Engineer: How does a binder cover a helical surface where greasy side chains lie among lysines and an arginine, burying the first kind while satisfying the charges of the second? That is the problem this site on a class I SAM-dependent methyltransferase poses for a 64-residue minibinder.

The target sequence is: MLDKIDMLKRVGNQYNSILPRLKELGKIKILDIGAGEGIKRYLSKDIIYKTLDFGEKYDYNFNLDSGKLPLKDKEFDVILCMETLEHVMYPKRVLKEIKRVLKDNGTVFISMPNEYNFVQRLYYLFGKKTLVDEPFEVVEKHLHIQKPRVKDIIQVVGGEFKIKKVWYLWQSRASMTNNVAYLIDRGINVLAKIYPSMFSRMVLIEGEKL

The starting binder is: LSEEIKQTPEYKEYMKQLDKEWLKLLDLEQEVEEEGTQEAIFKFARQFQKIARLIRDFYEKVSQ

In silico complex, binder last:
């Protein structure tokens, strides 16, 4: 009876937003770029789900900055690229490769952090490091190389894809286990719709290959 | 909250009530996402306040 709310708290907001849309598409082939742990366990068995990331456990062990993806033109119905491009030195090249690998009328879901949300602005205002910022160690510790504004994220994706939907999301780790934090997150999510540059932690974009 | 409190009938009823109100809040959040009207935002805010009071009231009750 209580499993639905607990599951929503455990799954990231970006995935909660797209899982219903993926179910609507039916039998599709998905590539998950920058998969991490992946989302296969939340997908129907009719979906062909492939992963691409740096590491031997992935279907395609590949460094995104090393060149062309090891994939054929027009191979996938849907490509996910969630919380990935901020770690990449050449994100525009990756976006062009995503476009190449997508089928005609294929869909991409891209999420990136908004590096200028109100928490980050407060850190800068008081001369403090953020949690994702360690001077002189960004590359070695695999931190955020790209630090875009909401506007920048929308522009870079819109350069290669027709933008169909934009979500402005907020989620804290505390909300997974704390009811007060969860309530606060729900409030900030509404504020993110009203004032995205201030209150979104993450921008999620649904794009279409023309 | 302690594990002893979590085993009480009062906590279990609180959680059942809270989960019902979460679902209403999430529906209203979706209305704000889809419509973006001032009315949708006020409905969300009212439900937000209801949940805040429910949480506060339970914590006050168990602290007596």
């Amino acid at each position: 009876m209580l499993d639905k709310i607990d599951m929503l708290k455990r799954v990231g907001n970006q995935y909660n937003s797209i899982l219903p849309r993926l179910k609507e598409l039916g039998k599709i082939k998905i590539l998950d770029i920058g998969a991490g742990e992946g989302i296969k366990r939340y997908l129907s068995k009719d979906i062909i789900y492939k992963t691409l990331d740096f590491g031997e456990k992935y279907d395609y062990n590949f460094n995104l900055d090393s060149g062309k993806l090891p994939l054929k033109d027009k191979e996938f119905d849907v490509i996910l690229c969630m919380e990935t491009l901020e770690h990449v030195m050449y994100p525009k090249r990756v976006l062009k490769e995503i476009k190449r690998v997508l089928k005609d009328n294929g869909t991409v879901f891209i999420s990136m952090p908004n590096e200028y949300n109100f928490v980050q602005r407060l850190y800068y205002l008081f001369g403090k490091k953020t949690l994702v910022d360690e001077p002189f160690e960004v590359v070695e510790k695999h931190l955020h190389i790209q630090k875009p504004r909401v506007k920048d994220i929308i522009q870079v994706v819109g350069g290669e894809f027709k933008i169909k939907k934009v979500w402005y999301l907020w989620q804290s780790r505390a909300s997974m286990t704390n009811n007060v934090a969860y309530l606060i997150d729900r409030g900030i999510n509404v504020l993110a719709k009203i004032y995205p540059s201030m209150f979104s932690r993450m921008v999620l974009i649904e794009g279409e290959k023309l | 909250l302690s594990e002893e409190i979590k085993q009480t009938p009062e906590y279990k009823e609180y959680m059942k009530q809270l989960d019902k109100e979460w679902l209403k809040l999430l529906d209203l959040e979706q209305e704000v996402e889809e419509e973006g009207t001032q009315e949708a935002i006020f409905k969300f805010a009212r439900q937000f306040q209801k949940i805040a009071r429910l949480i506060r009231d339970f914590y006050e009750k168990v602290s007596q």

Analyst: Every structure and binding shift here is computed by a model, and none is measured. The binder's second and third helices lie against the target helix spanning N179 to I194, and the second also reaches target K4 and I5. Each change is made to the incumbent, the best binder so far.

Engineer: Stronger or weaker: which word fits binding with L23F?

Analyst: Weaker, by prediction. Binder L23, on the second helix, rests against target K4 and I5, whereas the variant has no reliable placement. The ring may fit less well than leucine, but no contacts confirm that.

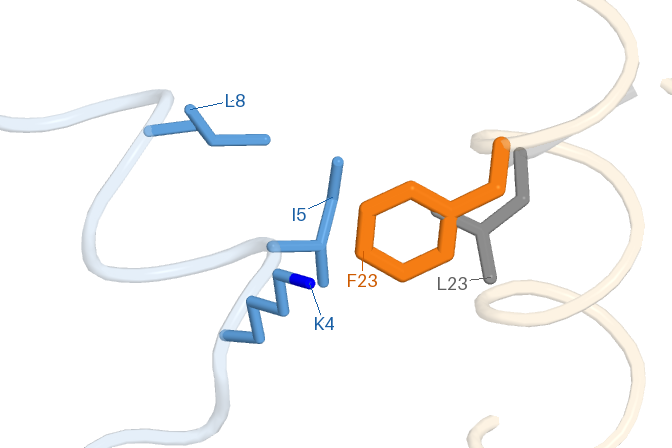
L23F is shown with the old side chain gray, the new one orange, and target K4, I5 and L8 blue. Here and below, any dashes link polar atoms that lie close in one sampled model; the text follows the consensus of the predictions, so the two can differ.

Engineer: My colleague thinks V32E binds more poorly than the incumbent. Is that so?

Analyst: Yes, far more poorly in the model. Binder V32, on the second helix, only grazes target V190 and K193. With glutamate the docking is uncertain, so a nearby lysine is no guarantee of a useful salt bridge.

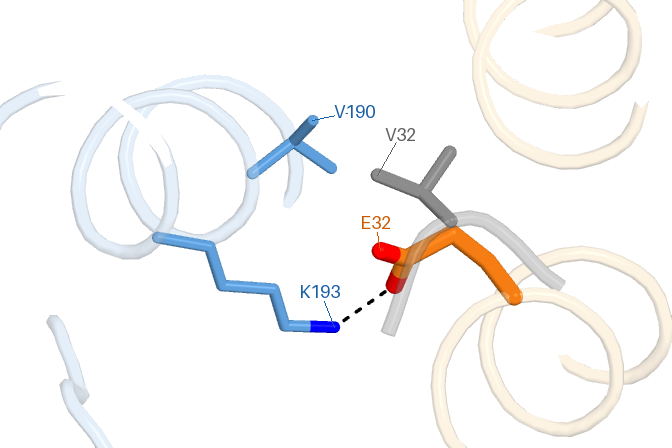
V32E is shown beside target V190 and K193.

Engineer: Any binding penalty from E29F?

Analyst: Yes, a large predicted penalty. Binder E29 forms a salt bridge from the second helix to target R186. The variant finds no dependable pose, plausibly because phenylalanine cannot pair with that charge.

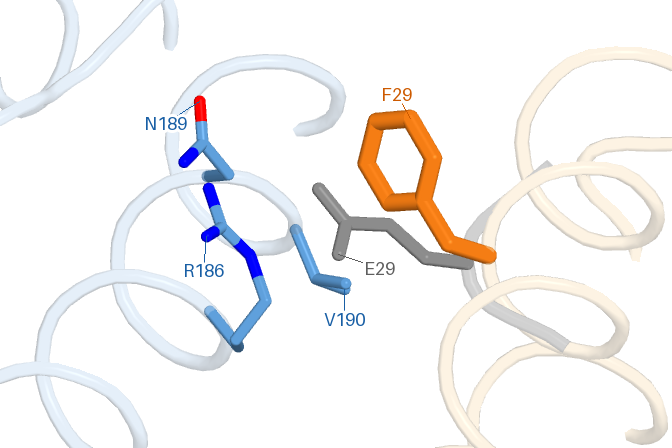
E29F is laid onto the earlier design's pose, near target R186, N189 and V190.

Engineer: Is L23E expected to increase affinity?

Analyst: No, a decrease is expected. Leucine's packing with target K4 and I5 gives way to an uncertain pose. Glutamate could in principle pair with the lysine, but a nonpolar group of leucine's shape seems more useful here.

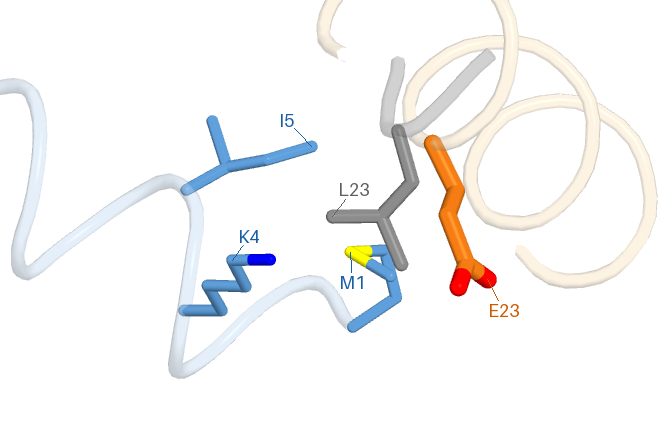
L23E is shown with target M1, K4 and I5.

Engineer: Does Y14F reduce the binder's hold?

Analyst: Yes, the modelled hold is greatly reduced. Binder Y14, on the second helix, just brushes target N179, yet removing its hydroxyl leaves no trustworthy pose. So faint a contact doesn't explain the loss.

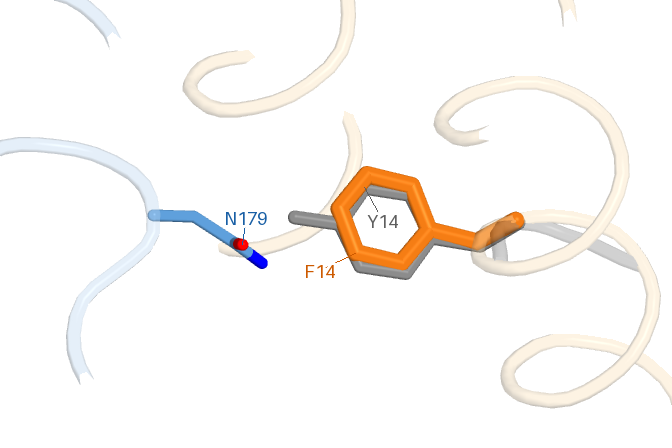
Y14F is overlaid on the earlier design's pose, beside target N179.

Engineer: Is binding enhanced by Y59K?

Analyst: Yes, predicted binding is enhanced, and this becomes the incumbent. Binder Y59, on the third helix, has no consistent target contact, and lysine only skims target V180. The contacts leave the gain largely unexplained.

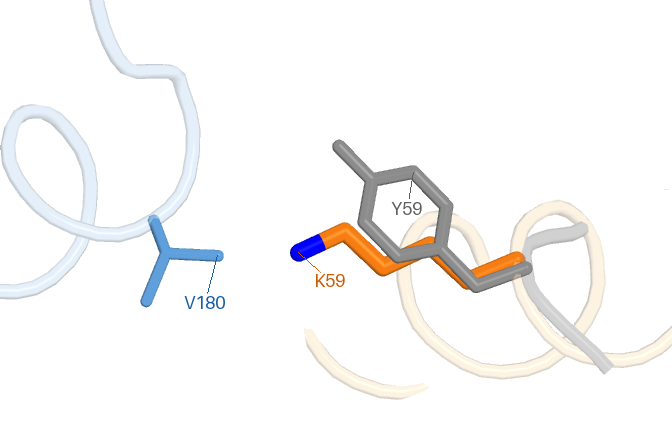
Y59K is shown near target V180.

Engineer: With K59 carried forward, is binding stronger or weaker after F44L?

Analyst: Much weaker, the model says. Binder F44, on the third helix, covers target R186, G187 and V190, while leucine scarcely reaches V190. Binder F48 picks up target R186, but binder E29 loses a hydrogen bond to target N189. Glycine leaves a hollow on a helix surface, which the ring probably fills better.

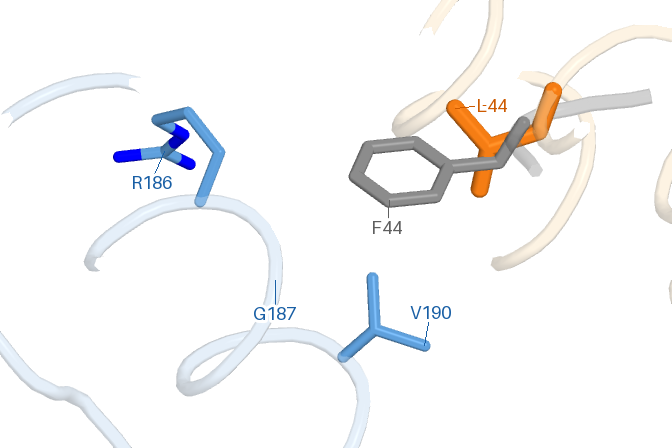
F44L is shown against target R186, G187 and V190.

Engineer: Is my colleague justified in suspecting that D19L weakens binding?

Analyst: Yes, computed binding falls sharply. Binder D19, on the second helix, touches target I5 and sits near the like charge of target D3. Leucine removes that repulsion, yet the variant cannot be placed with confidence. The position may need a polar group.

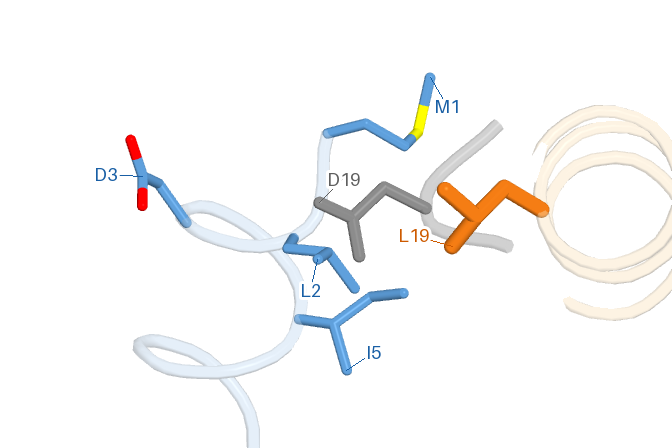
D19L is shown with target M1, L2, D3 and I5.

Engineer: Does L23R+L25I carry a penalty?

Analyst: A heavy one is predicted, with no settled pose. On the incumbent's second helix, L23 meets target K4 and I5, and L25 lies along target R186. Arginine might repel K4, and beta-branched isoleucine suits helices less than leucine, but this round cannot separate their effects.

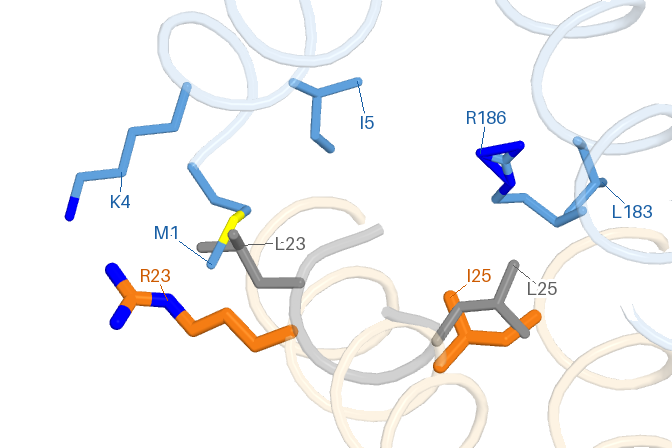
L23R+L25I is shown with target M1, K4, I5, L183 and R186.

Engineer: Should we expect higher affinity from L18P?

Analyst: No, lower affinity is expected. Binder L18 leans on target N179. Proline makes no lasting contact, and binder I55 loses N179 too. Lacking a backbone amide hydrogen, proline may distort the second helix.

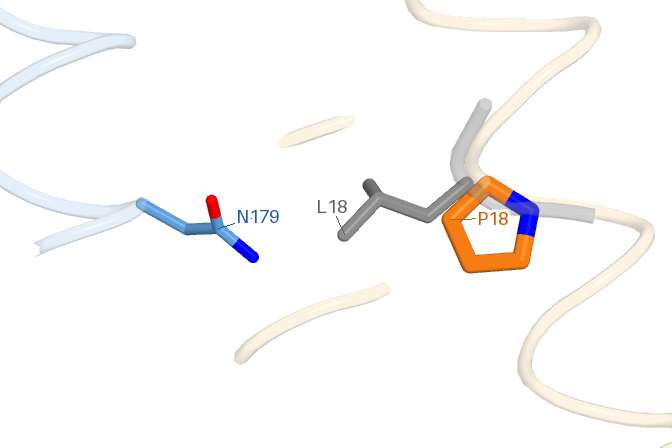
L18P is shown beside target N179.

Engineer: Does W22F+V32D loosen the hold?

Analyst: Yes, the predicted hold is far looser. Binder W22, on the second helix, nestles among target I5, N179, Y182 and L183, and phenylalanine keeps all but N179. Aspartate, like valine, hardly meets target V190 and K193, while binder E29 gains a backbone hydrogen bond to K193. This round alone cannot assign the loss to either change.

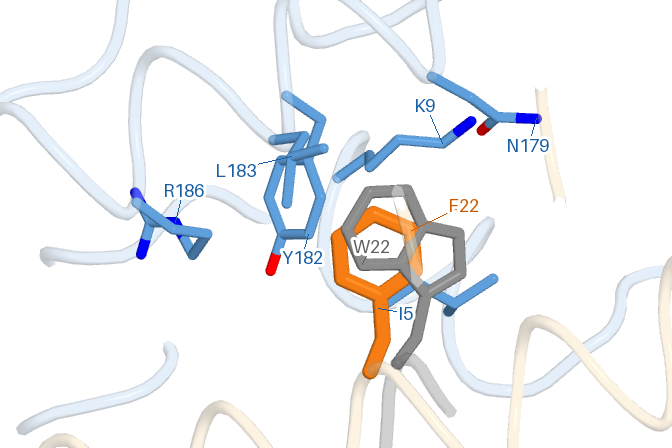
W22F is shown among target I5, K9, N179, Y182, L183 and R186.

Engineer: Does E33I enhance binding?

Analyst: No, modelled binding is diminished. Binder E33, on the second helix, has a salt bridge to target K165 and a backbone hydrogen bond to target K193. Isoleucine keeps only a glancing touch on K193, so the lost polar bonds are the likely cost.

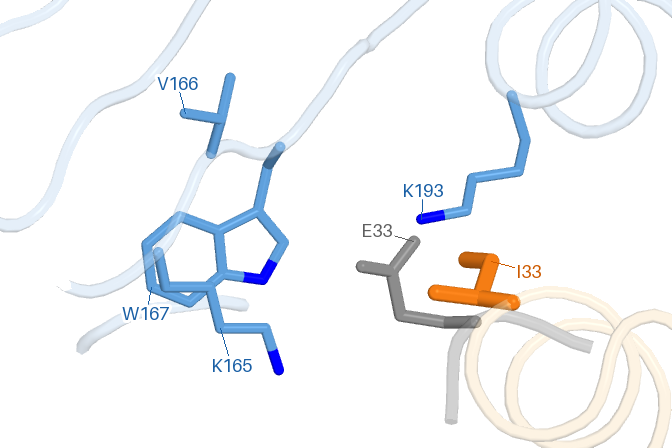
E33I is shown with target K165, V166, W167 and K193.

Engineer: And W22F alone: stronger or weaker?

Analyst: Stronger, by prediction, so F22 joins K59 in the incumbent. The smaller ring gives up target N179 but retains I5, Y182 and L183. Binder L26 now meets target R186, and binder I55 meets target V180, suggesting that the helices seat better. This points to V32D as the liability in the earlier pair, echoing V32E.

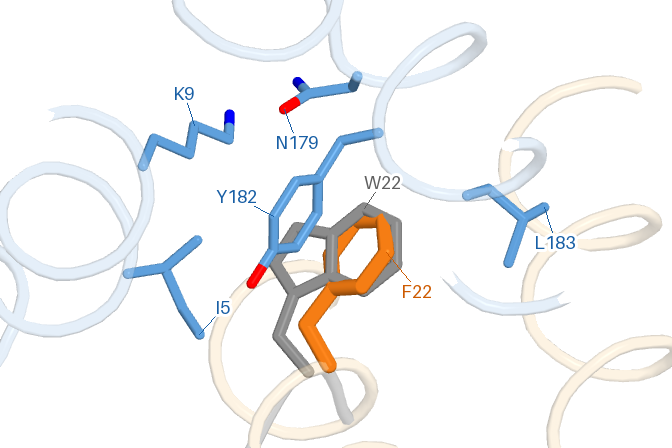
W22F is shown with target I5, K9, N179, Y182 and L183.

Engineer: My colleague expects F22L+L23F to bind more poorly than this incumbent. Do you agree?

Analyst: Yes, far more poorly in the prediction. Binder L22 keeps target I5 and Y182 but loses L183, while binder F23 meets target K4 and I5 as leucine does. Shorter reach at 22 may contribute, but L23F is unfavorable alone in the starting design, so the shares are unclear.

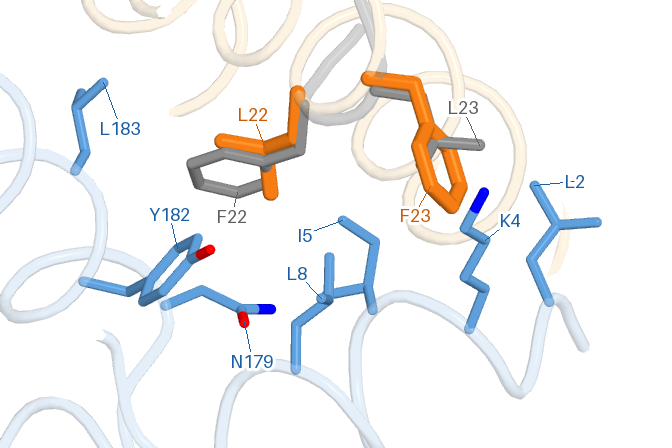
F22L+L23F is shown with target L2, K4, I5, L8, N179, Y182 and L183.

Engineer: Any penalty from F22M?

Analyst: None is predicted, and no bonus either, so F22 stays. Methionine reaches the same target I5, Y182 and L183, its flexible chain apparently standing in for the ring. Binder D19 and I41 gain contacts with target L2 and I194 respectively, while binder L26 loses target R186.

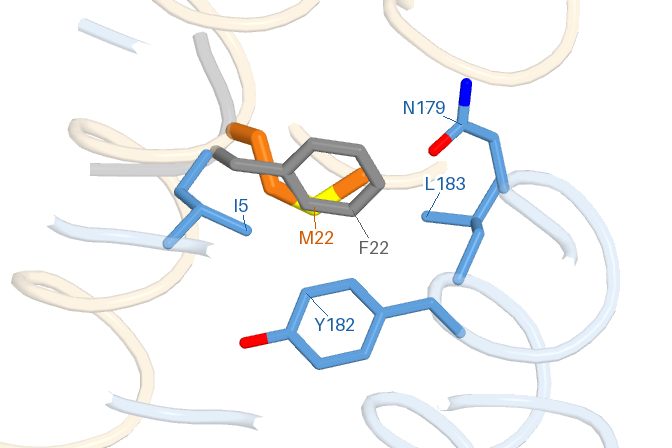
F22M is shown among target I5, N179, Y182 and L183.

Engineer: Is D19N+I55M expected to raise affinity?

Analyst: Yes, an increase is expected, and both changes are kept. Binder N19 still touches target I5 and adds a hydrogen bond to target D3, as an amide can where a carboxylate would repel. On the binder's third helix, I55 contacts target V180 alone, whereas M55 spans N179, V180 and L183. Either or both could supply the gain.

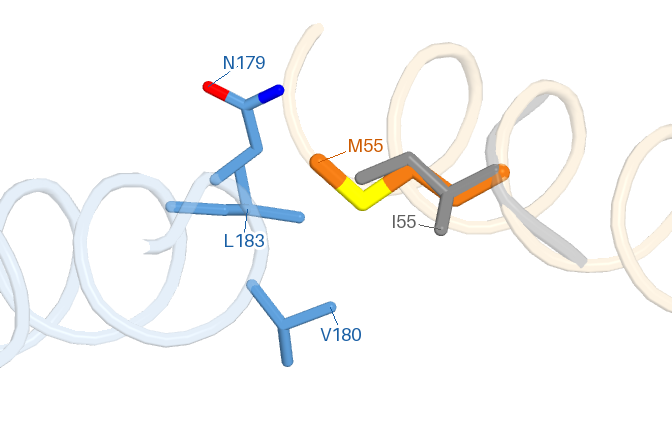
I55M is shown against target N179, V180 and L183.

Engineer: Which design is best overall?

Analyst: The one carrying D19N+W22F+I55M+Y59K. Its predicted binding is far better than the starting binder's, and its interface is modelled with confidence.

Its sequence is: LSEEIKQTPEYKEYMKQLNKEFLKLLDLEQEVEEEGTQEAIFKFARQFQKIARLMRDFKEKVSQ

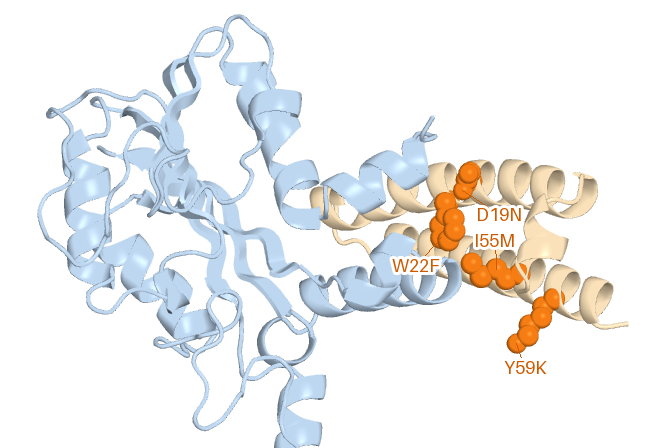
The whole final complex is shown with the target pale blue, the binder pale orange, and side chains that differ from the start as orange spheres.

Engineer: What does this target want from a binder?

Analyst: The predictions favor a well-fitted nonpolar core. At binder position 22, phenylalanine or methionine bridges target I5, Y182 and L183, with phenylalanine preferred to tryptophan. Binder F44 and F48 cover the area around target G187, binder L18 and L23 meet target N179 and the K4 and I5 pair, and binder I51 and M55 flank target L183. The case for F48 and I51 rests on contacts alone.

Around that core, they favor matched polar groups: binder E29 for target R186, and binder E33 for target K165 and K193. Binder N19 facing target D3 is favored in company with M55, and binder K59 helps for unclear reasons.

They argue against trading those glutamates for hydrophobic residues, and against binders with an acid at 32, leucine at 19 or 44, proline at 18, or phenylalanine or glutamate at 23. They also favor keeping binder Y14, a reminder that a residue with little target contact is not necessarily free to change.